The starting design is an antibody Fv modelled against a KTSC domain containing protein, with both variable domains gathered around one strand of the target and the loops beside it.

Target sequence: MAHYAYLQNQIVVDIIVGKDENELIDGLDPETYYAIGTPYTVKRTSYNGRIRYNYAGIGYVYDSIRDAFIPPKCHDEAVIDEATCRWTCANSDHDVVFPE

Starting design: VH: QVQLVQSGAEVKKPGSSVKVSCKVSGGSIRNFAVNWVRQAPGQGLEWMGRILTVAGLTNYAQKFQGRVTITADESTSTAYMELSSLRSEDTAVYYCARQERPSGFDIWGQGTMVTVSS VL: DIQMTQSPSSLSASVGDRVTITCQASQDVIPLFNWYQHKPGKAPNLLISDAKYLETGVPSRFSGSGSGTHFTFTISSLQPEDIATYYCQHFNVLFGRTFGQGTKLEIK

In silico complex, binder last:
Amino acid sequence: MAHYAYLQNQIVVDIIVGKDENELIDGLDPETYYAIGTPYTVKRTSYNGRIRYNYAGIGYVYDSIRDAFIPPKCHDEAVIDEATCRWTCANSDHDVVFPE
Amino acid sequence: QVQLVQSGAEVKKPGSSVKVSCKVSGGSIRNFAVNWVRQAPGQGLEWMGRILTVAGLTNYAQKFQGRVTITADESTSTAYMELSSLRSEDTAVYYCARQERPSGFDIWGQGTMVTVSS
Amino acid sequence: DIQMTQSPSSLSASVGDRVTITCQASQDVIPLFNWYQHKPGKAPNLLISDAKYLETGVPSRFSGSGSGTHFTFTISSLQPEDIATYYCQHFNVLFGRTFGQGTKLEIK
Repeated sequence: MAHYAYLQNQIVVDIIVGKDENELIDGLDPETYYAIGTPYTVKRTSYNGRIRYNYAGIGYVYDSIRDAFIPPKCHDEAVIDEATCRWTCANSDHDVVFPE
Repeated sequence: QVQLVQSGAEVKKPGSSVKVSCKVSGGSIRNFAVNWVRQAPGQGLEWMGRILTVAGLTNYAQKFQGRVTITADESTSTAYMELSSLRSEDTAVYYCARQERPSGFDIWGQGTMVTVSS
Repeated sequence: DIQMTQSPSSLSASVGDRVTITCQASQDVIPLFNWYQHKPGKAPNLLISDAKYLETGVPSRFSGSGSGTHFTFTISSLQPEDIATYYCQHFNVLFGRTFGQGTKLEIK
């Protein structure tokens, strides 16, 4: 089983558990299949963060240039760490807890 | 730890509206969706809708489309559910609930009793 | 529309019994099922997410399974504190969430 993020305007609006990425469903890859009949783009994410930098959460942004799920920016001056695709912010109430 | 604290009980007349608040403390309202669920006396749980606050995106249950408005104010870390054209069958406990990841609603407010009577 | 049928509507069992509650969808669904415990005067409590994943702090006697149209929730050995109403919840990306009608569980 693999995880899939549904995107509206590059924002993660929901996450589902679906078929493994190498299983075809009616001859289609899962990202294509799970998007059928919806207005959403579907992108695979991984529970352990091994793909696309971060395990997607609701409200994350999909950055197509970095091919990354990025947590919400807490304020305009926050700076992205290019190695993790996570924001730096002084206010810990804005932080998202990340697995190591 | 995140807590959701709701506004107090309300008594309303038929035809009026109610606006229930849900204040988020111990975390950022930007990091999750706020869902609204109600339970009328002797009835089961009923999902009303949600807001994803970072983008202002809402989804409403078809039953409530046109009567419910869900909003959020990031500056006060508070979500709101407004239900209009109230009827006696809208008497219920109204809950807000957090949805952060693909899991269900893991943190709930304490509930707000809304009574609609003449 | 996807309709959910939760059964049974009520159940009486003895301490130590195995209890099974089911939810059935009117169509084949992605296994986006959650299970909640709801005790009077309290907010609902999430036990199982995404059909089978036990939430942190939930006792291991609780489990969930299923796929397609049929999903089950099981208490392997009923305890007195398990008196509650149990709800399934299905998520559909187009139509939102739907709760089952609930199963009131009582101890004999």

The structures are computed, so every effect on binding described here is a prediction too. Numbering runs sequentially along each chain and follows no antibody scheme. Binder residues carry a VH or VL label.

Target D14, on that central strand, anchors the polar contacts. It forms salt bridges with VH R50 and VL R97, accepts a hydrogen bond from VH Q99 and lies against VL F91. On one side, VH L52 covers target V13, I58 and G59, while CDR-H3 bonds to the backbone of target I58 through VH E100 and reaches target Y55 and Y60 through VH R101. On the other side, VL L32 and VL D50 meet target I16 and V17, VL I30 rests on target Y34, and CDR-L3 touches target Y6, T38 and Y40. This design is the first baseline, and each variant is built from and compared with the baseline of the moment.

VL L94F leaves predicted affinity about where it was. The CDR-L3 leucine lies against target T38, whereas the phenylalanine finds no lasting partner. Elsewhere, VL L32 picks up target V17. The larger ring seems to have nothing to gain beside this loop, and the leucine stays.

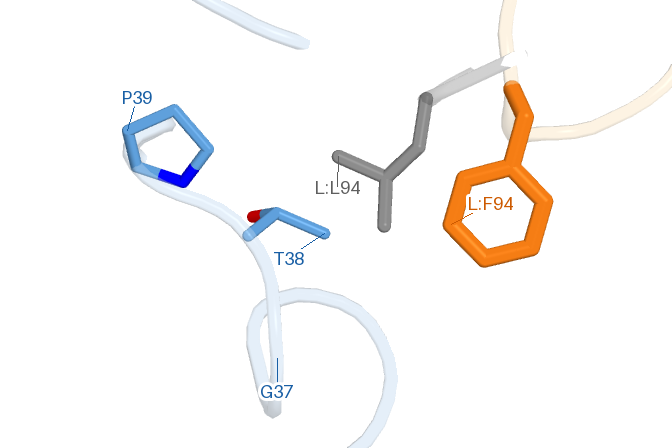
VL L94F near target G37, T38 and P39, with the old side chain in gray, the new one in orange and target residues in blue. Each close-up shows one of several predicted models, with close polar atoms joined by dashes; only those that persist from model to model count as bonds in the text.

With VL G96P, predicted binding is weaker. This CDR-L3 glycine makes no consistent contact with the target, yet with proline the complex cannot be modelled reliably. Glycine allows backbone angles that proline forbids, so the substitution may distort the loop right beside VL R97 and its salt bridge.

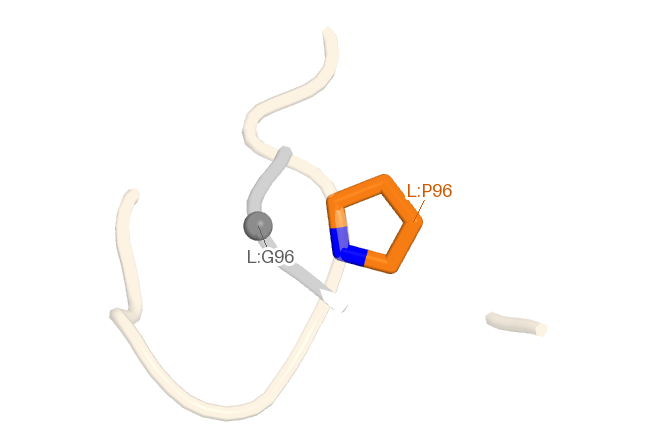
VL G96P, with no target residue near enough to be drawn.

VH A55N makes predicted affinity fall sharply. The alanine, in CDR-H2, only grazes target I11, and the asparagine variant has no dependable placement on the target. A larger, polar side chain may fit poorly so close to a hydrophobic strand residue, though there are no new contacts to confirm this.

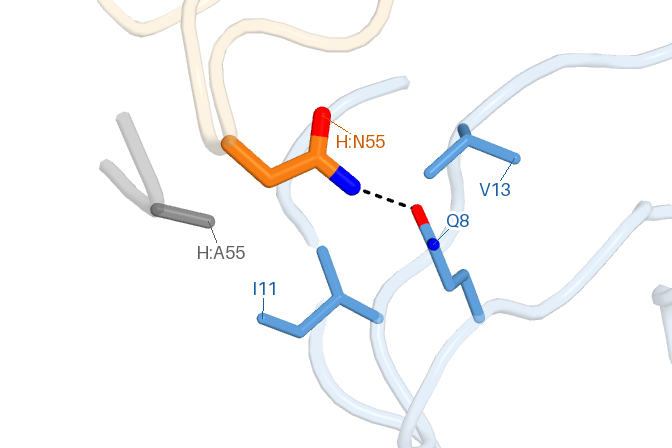
VH A55N beside target Q8, I11 and V13.

For VL I30L, predicted affinity rises. Isoleucine at this CDR-L1 position contacts Y34 in a target helix, and leucine keeps that contact while also reaching target I16. Moving the branch one carbon farther from the backbone apparently lets a side chain of the same size bridge helix and strand. The variant becomes the baseline.

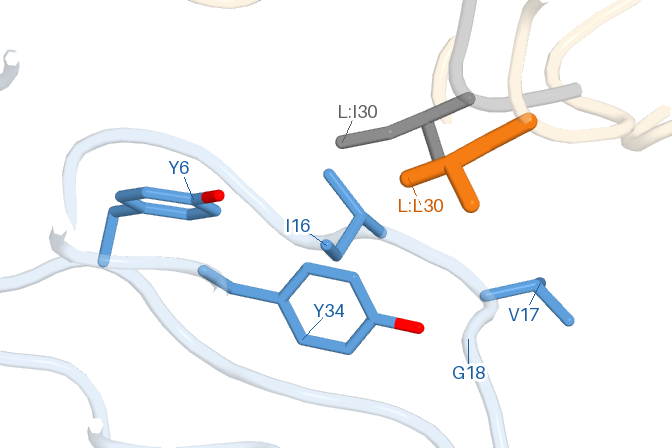
VL I30L among target Y6, I16, V17, G18 and Y34.

The pair VH R101P/VL V93G weakens predicted binding. In this baseline the CDR-H3 arginine lies along target G57 and P99 and hydrogen-bonds to target Y60 and the backbone of target V97, while proline touches only target I58. Glycine in CDR-L3 gives up the valine's contacts with target Y6 and Y40.

The Fv also settles into a different position. New contacts, including VH P102 with target I15 and V17, come alongside the loss of others, including the backbone bond from VH E100 to target I58. Either substitution could be responsible, and neither is kept.

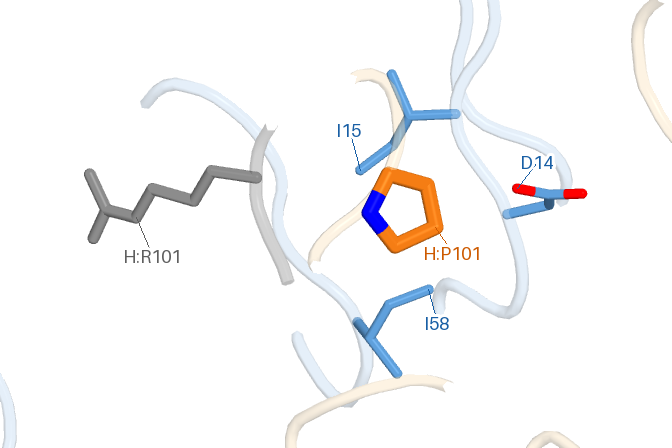
VH R101P near target D14, I15 and I58, with the old binder superimposed on the new pose.

After VH L57A, predicted binding is much weaker. The CDR-H2 leucine rests against target V13, and shortening it to alanine leaves the binding mode uncertain. Its hydrophobic bulk probably helps seat CDR-H2 on the strand, which a methyl group is too short to do.

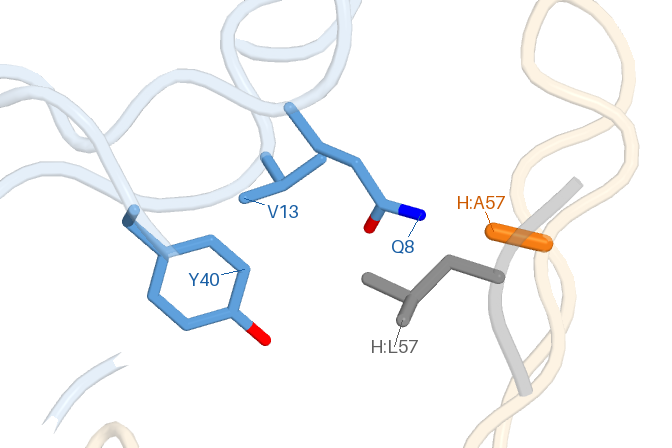
VH L57A facing target Q8, V13 and Y40.

VH F32P/VL P31N brings a steep fall in predicted affinity. The CDR-H1 phenylalanine only brushes target I58, while the CDR-L1 proline sits against target M1 and V17. The variant yields no trustworthy complex. Adding a proline to one loop and removing one from another could upset the shape of either, so the loss cannot be assigned to one substitution.

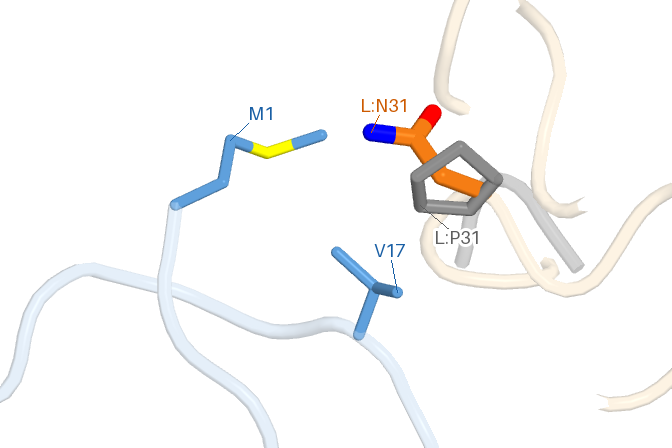
VL P31N next to target M1 and V17.

With VH L52V, predicted binding is stronger. Valine touches the same target residues as the CDR-H2 leucine, V13 and I58. Farther away, VH R101 gains a hydrogen bond to the backbone of target Y55, while the VH E100 backbone bond and the contacts of VL D50 with target V17 and VL V93 with target Y40 disappear. The shorter side chain may fit more comfortably, but these contacts do not clearly explain the gain. The valine joins VL L30 in the baseline.

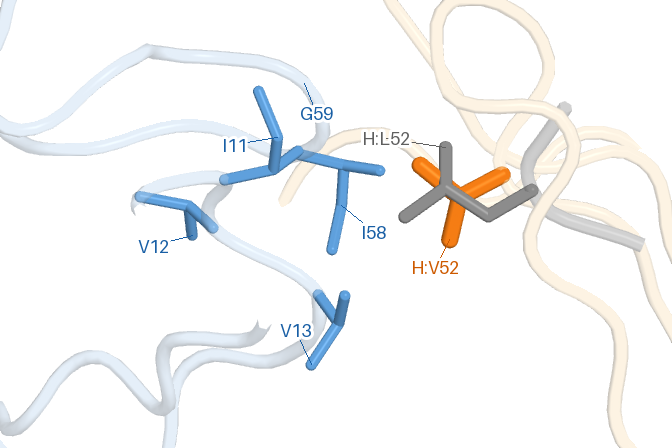
VH L52V among target I11, V12, V13, I58 and G59.

Predicted affinity falls with VH G27N/R101L. Neither glycine nor asparagine at the CDR-H1 position engages the target steadily. In CDR-H3, leucine keeps the arginine's contacts with target I15 and Y55, but loses those with target A56 and G57, along with the hydrogen bonds to target Y60 and the backbone of target Y55 and A56. Gains elsewhere, including the VL R97 salt bridge to target D14, do not compensate. Leucine may suit this partly polar site poorly, although replacing the glycine could also carry a cost.

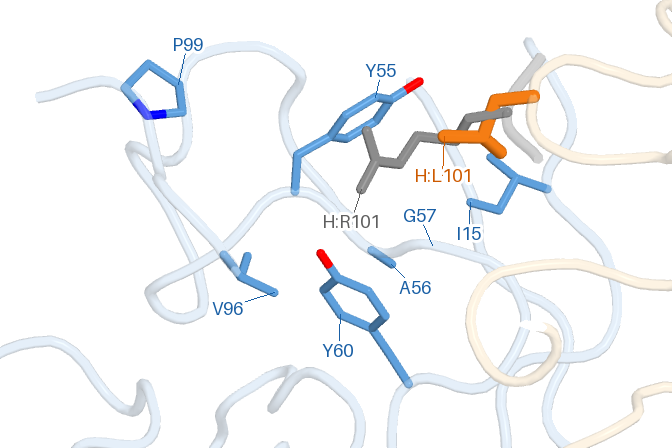
VH R101L near target I15, Y55, A56, G57 and Y60.

VL L32S makes no clear difference to predicted binding. The CDR-L1 leucine lies against target I16, which serine only skims. Meanwhile VL P31 gains target V17, VL V93 regains target Y40, and VL R97 pairs with target D14. Either the leucine contributes little or these adjustments make up for it, and the baseline is unchanged.

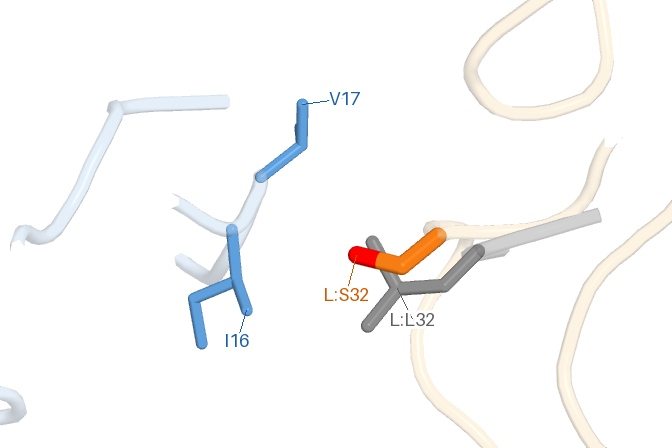
VL L32S beside target I16 and V17.

VL L32A likewise holds predicted affinity about level. Alanine loses the contact with target I16, but VL F91 now reaches that residue, and VL D50 and VL V93 recover target V17 and Y40. Taken with the serine result, this suggests that a large hydrophobic side chain is optional here, perhaps because neighbors can cover the strand. The leucine remains for now.

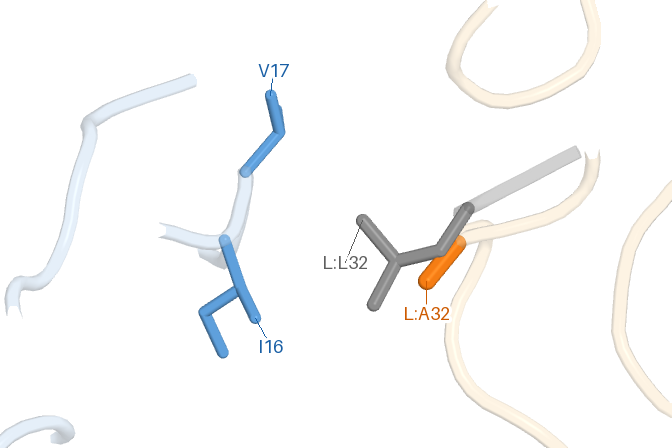
VL L32A beside target I16 and V17.

With VH N31D, predicted affinity falls. The CDR-H1 asparagine lightly touches target I58, P72, H94, D95 and V96, while aspartate stays near only I58 and P72. The two side chains have almost the same shape, so repulsion between the new negative charge and target D95 is a plausible cause. Renewed contacts from VL V93 and VL R97 do not offset it.

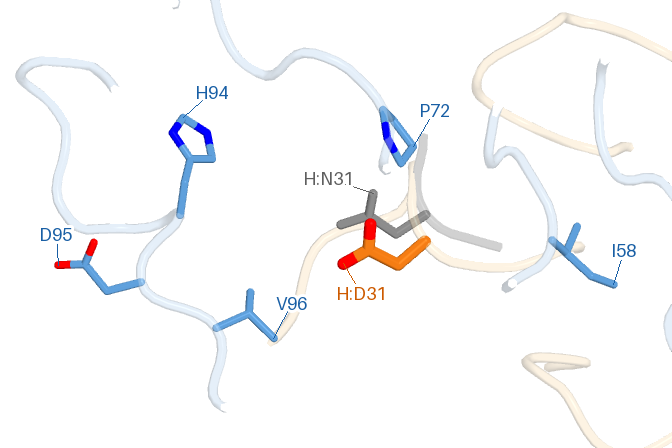
VH N31D near target I58, P72, H94, D95 and V96.

VH E100Q/VL L32N strengthens predicted binding. In CDR-H3, where glutamate only grazes target I58, the glutamine restores the backbone-to-backbone hydrogen bond. In CDR-L1, asparagine keeps the leucine's contact with target I16 and adds a hydrogen bond to the backbone of target V17. CDR-H1 also engages, with VH N31 meeting target P72 and both VH N31 and the backbone of VH S28 bonding to target D95. VH V54 loses target G59, and VH R101 loses target A56.

Removing a negative charge may help near a surface bearing target D14 and D95, and an amide suits an exposed strand backbone. Neither substitution is tested alone, so the credit belongs to the pair, and both enter the baseline.

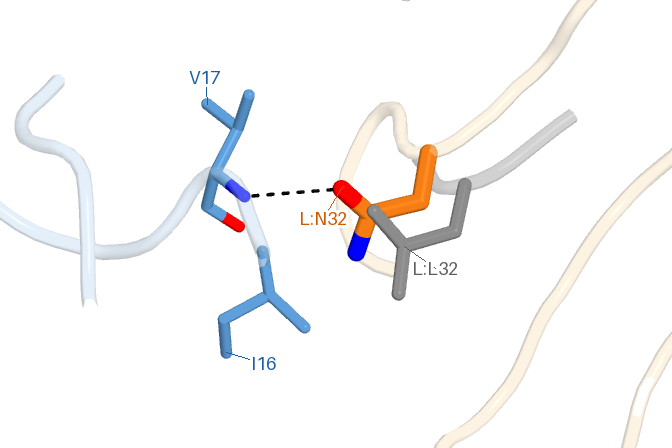
VL L32N alongside target I16 and V17.

For VH A33Y, predicted affinity falls a long way. The CDR-H1 alanine sits against target I58. Tyrosine keeps that contact, lies against target D14, and hydrogen-bonds to both D14 and the backbone of target I15. However, VH N31 loses target P72 and D95, and VH R50 loses its bond to the backbone of target V13. The ring probably crowds the center of the interface, displacing interactions worth more than those it and its neighbors add.

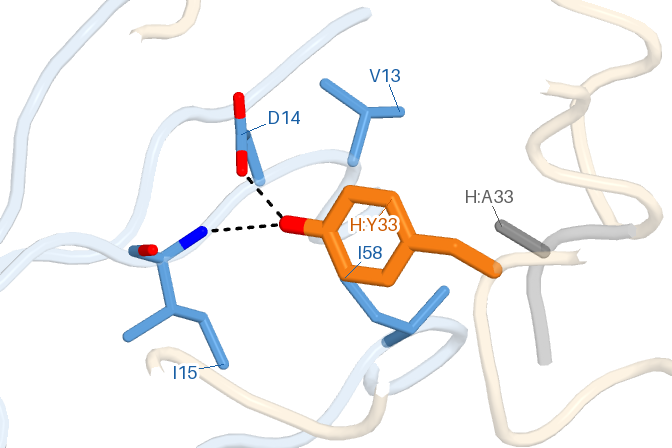
VH A33Y against target V13, D14, I15 and I58.

VH R30N/R101Y leaves predicted binding essentially unchanged. At the CDR-H1 position, arginine and asparagine both make only glancing contact with target G59. In CDR-H3, tyrosine still lies against target Y55 but lacks the arginine's hydrogen bonds to that residue's backbone and to target Y60. Those bonds therefore look replaceable in this setting, perhaps by aromatic contact that proline and leucine cannot offer. Every replacement of VH R101 comes with a second substitution, so this reading is tentative. The baseline stands.

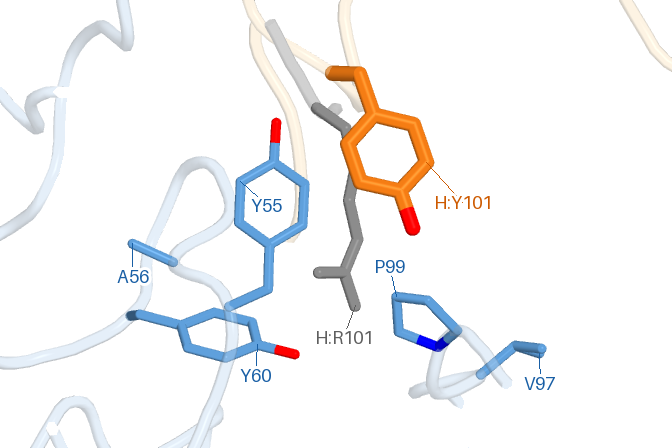
VH R101Y near target Y55, A56, Y60, V97 and P99.

The best design overall carries VH L52V/E100Q and VL I30L/L32N. Its predicted binding is much stronger than that of the starting design, and its interface is modelled with confidence.

Final design: VH: QVQLVQSGAEVKKPGSSVKVSCKVSGGSIRNFAVNWVRQAPGQGLEWMGRIVTVAGLTNYAQKFQGRVTITADESTSTAYMELSSLRSEDTAVYYCARQQRPSGFDIWGQGTMVTVSS VL: DIQMTQSPSSLSASVGDRVTITCQASQDVLPNFNWYQHKPGKAPNLLISDAKYLETGVPSRFSGSGSGTHFTFTISSLQPEDIATYYCQHFNVLFGRTFGQGTKLEIK

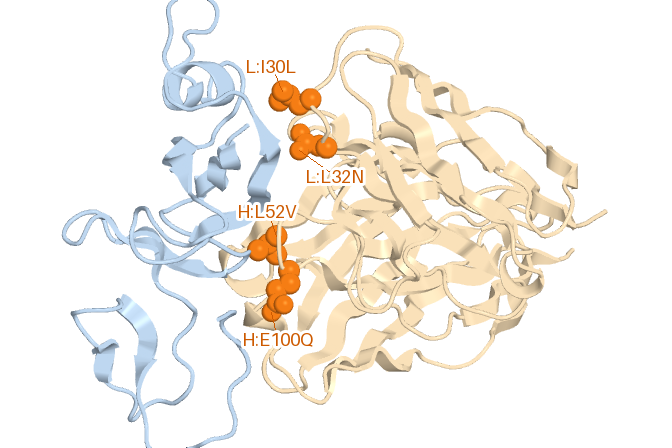
The whole final complex, with the target in pale blue, the binder in pale orange and the side chains that differ from the start as orange spheres.

The predictions favor a binder that surrounds target D14 with polar partners and covers the hydrophobic residues on either side with closely fitted side chains. VH R50, VH Q99 and VL R97 serve the aspartate in the best design, though none is tested by substitution. Around target I11, V13 and I58, the preferred arrangement is alanine at VH 33 and VH 55, a compact valine at VH 52 and the longer leucine at VH 57. Toward target Y34, leucine is favored over isoleucine at VL 30.

Neutral amides suit the polar positions: asparagine at VH 31 beside target D95 and, as a pair, glutamine at VH 100 and asparagine at VL 32, where hydrogen bonds form to the target backbone. Beside target Y55, the models support arginine at VH 101 and possibly tyrosine. They argue against negative charge at VH 31, extra bulk at VH 33 or VH 55, trimming VH 57 to alanine, and proline at VL 96. The other proline exchanges are tested only in pairs, but they also warrant caution.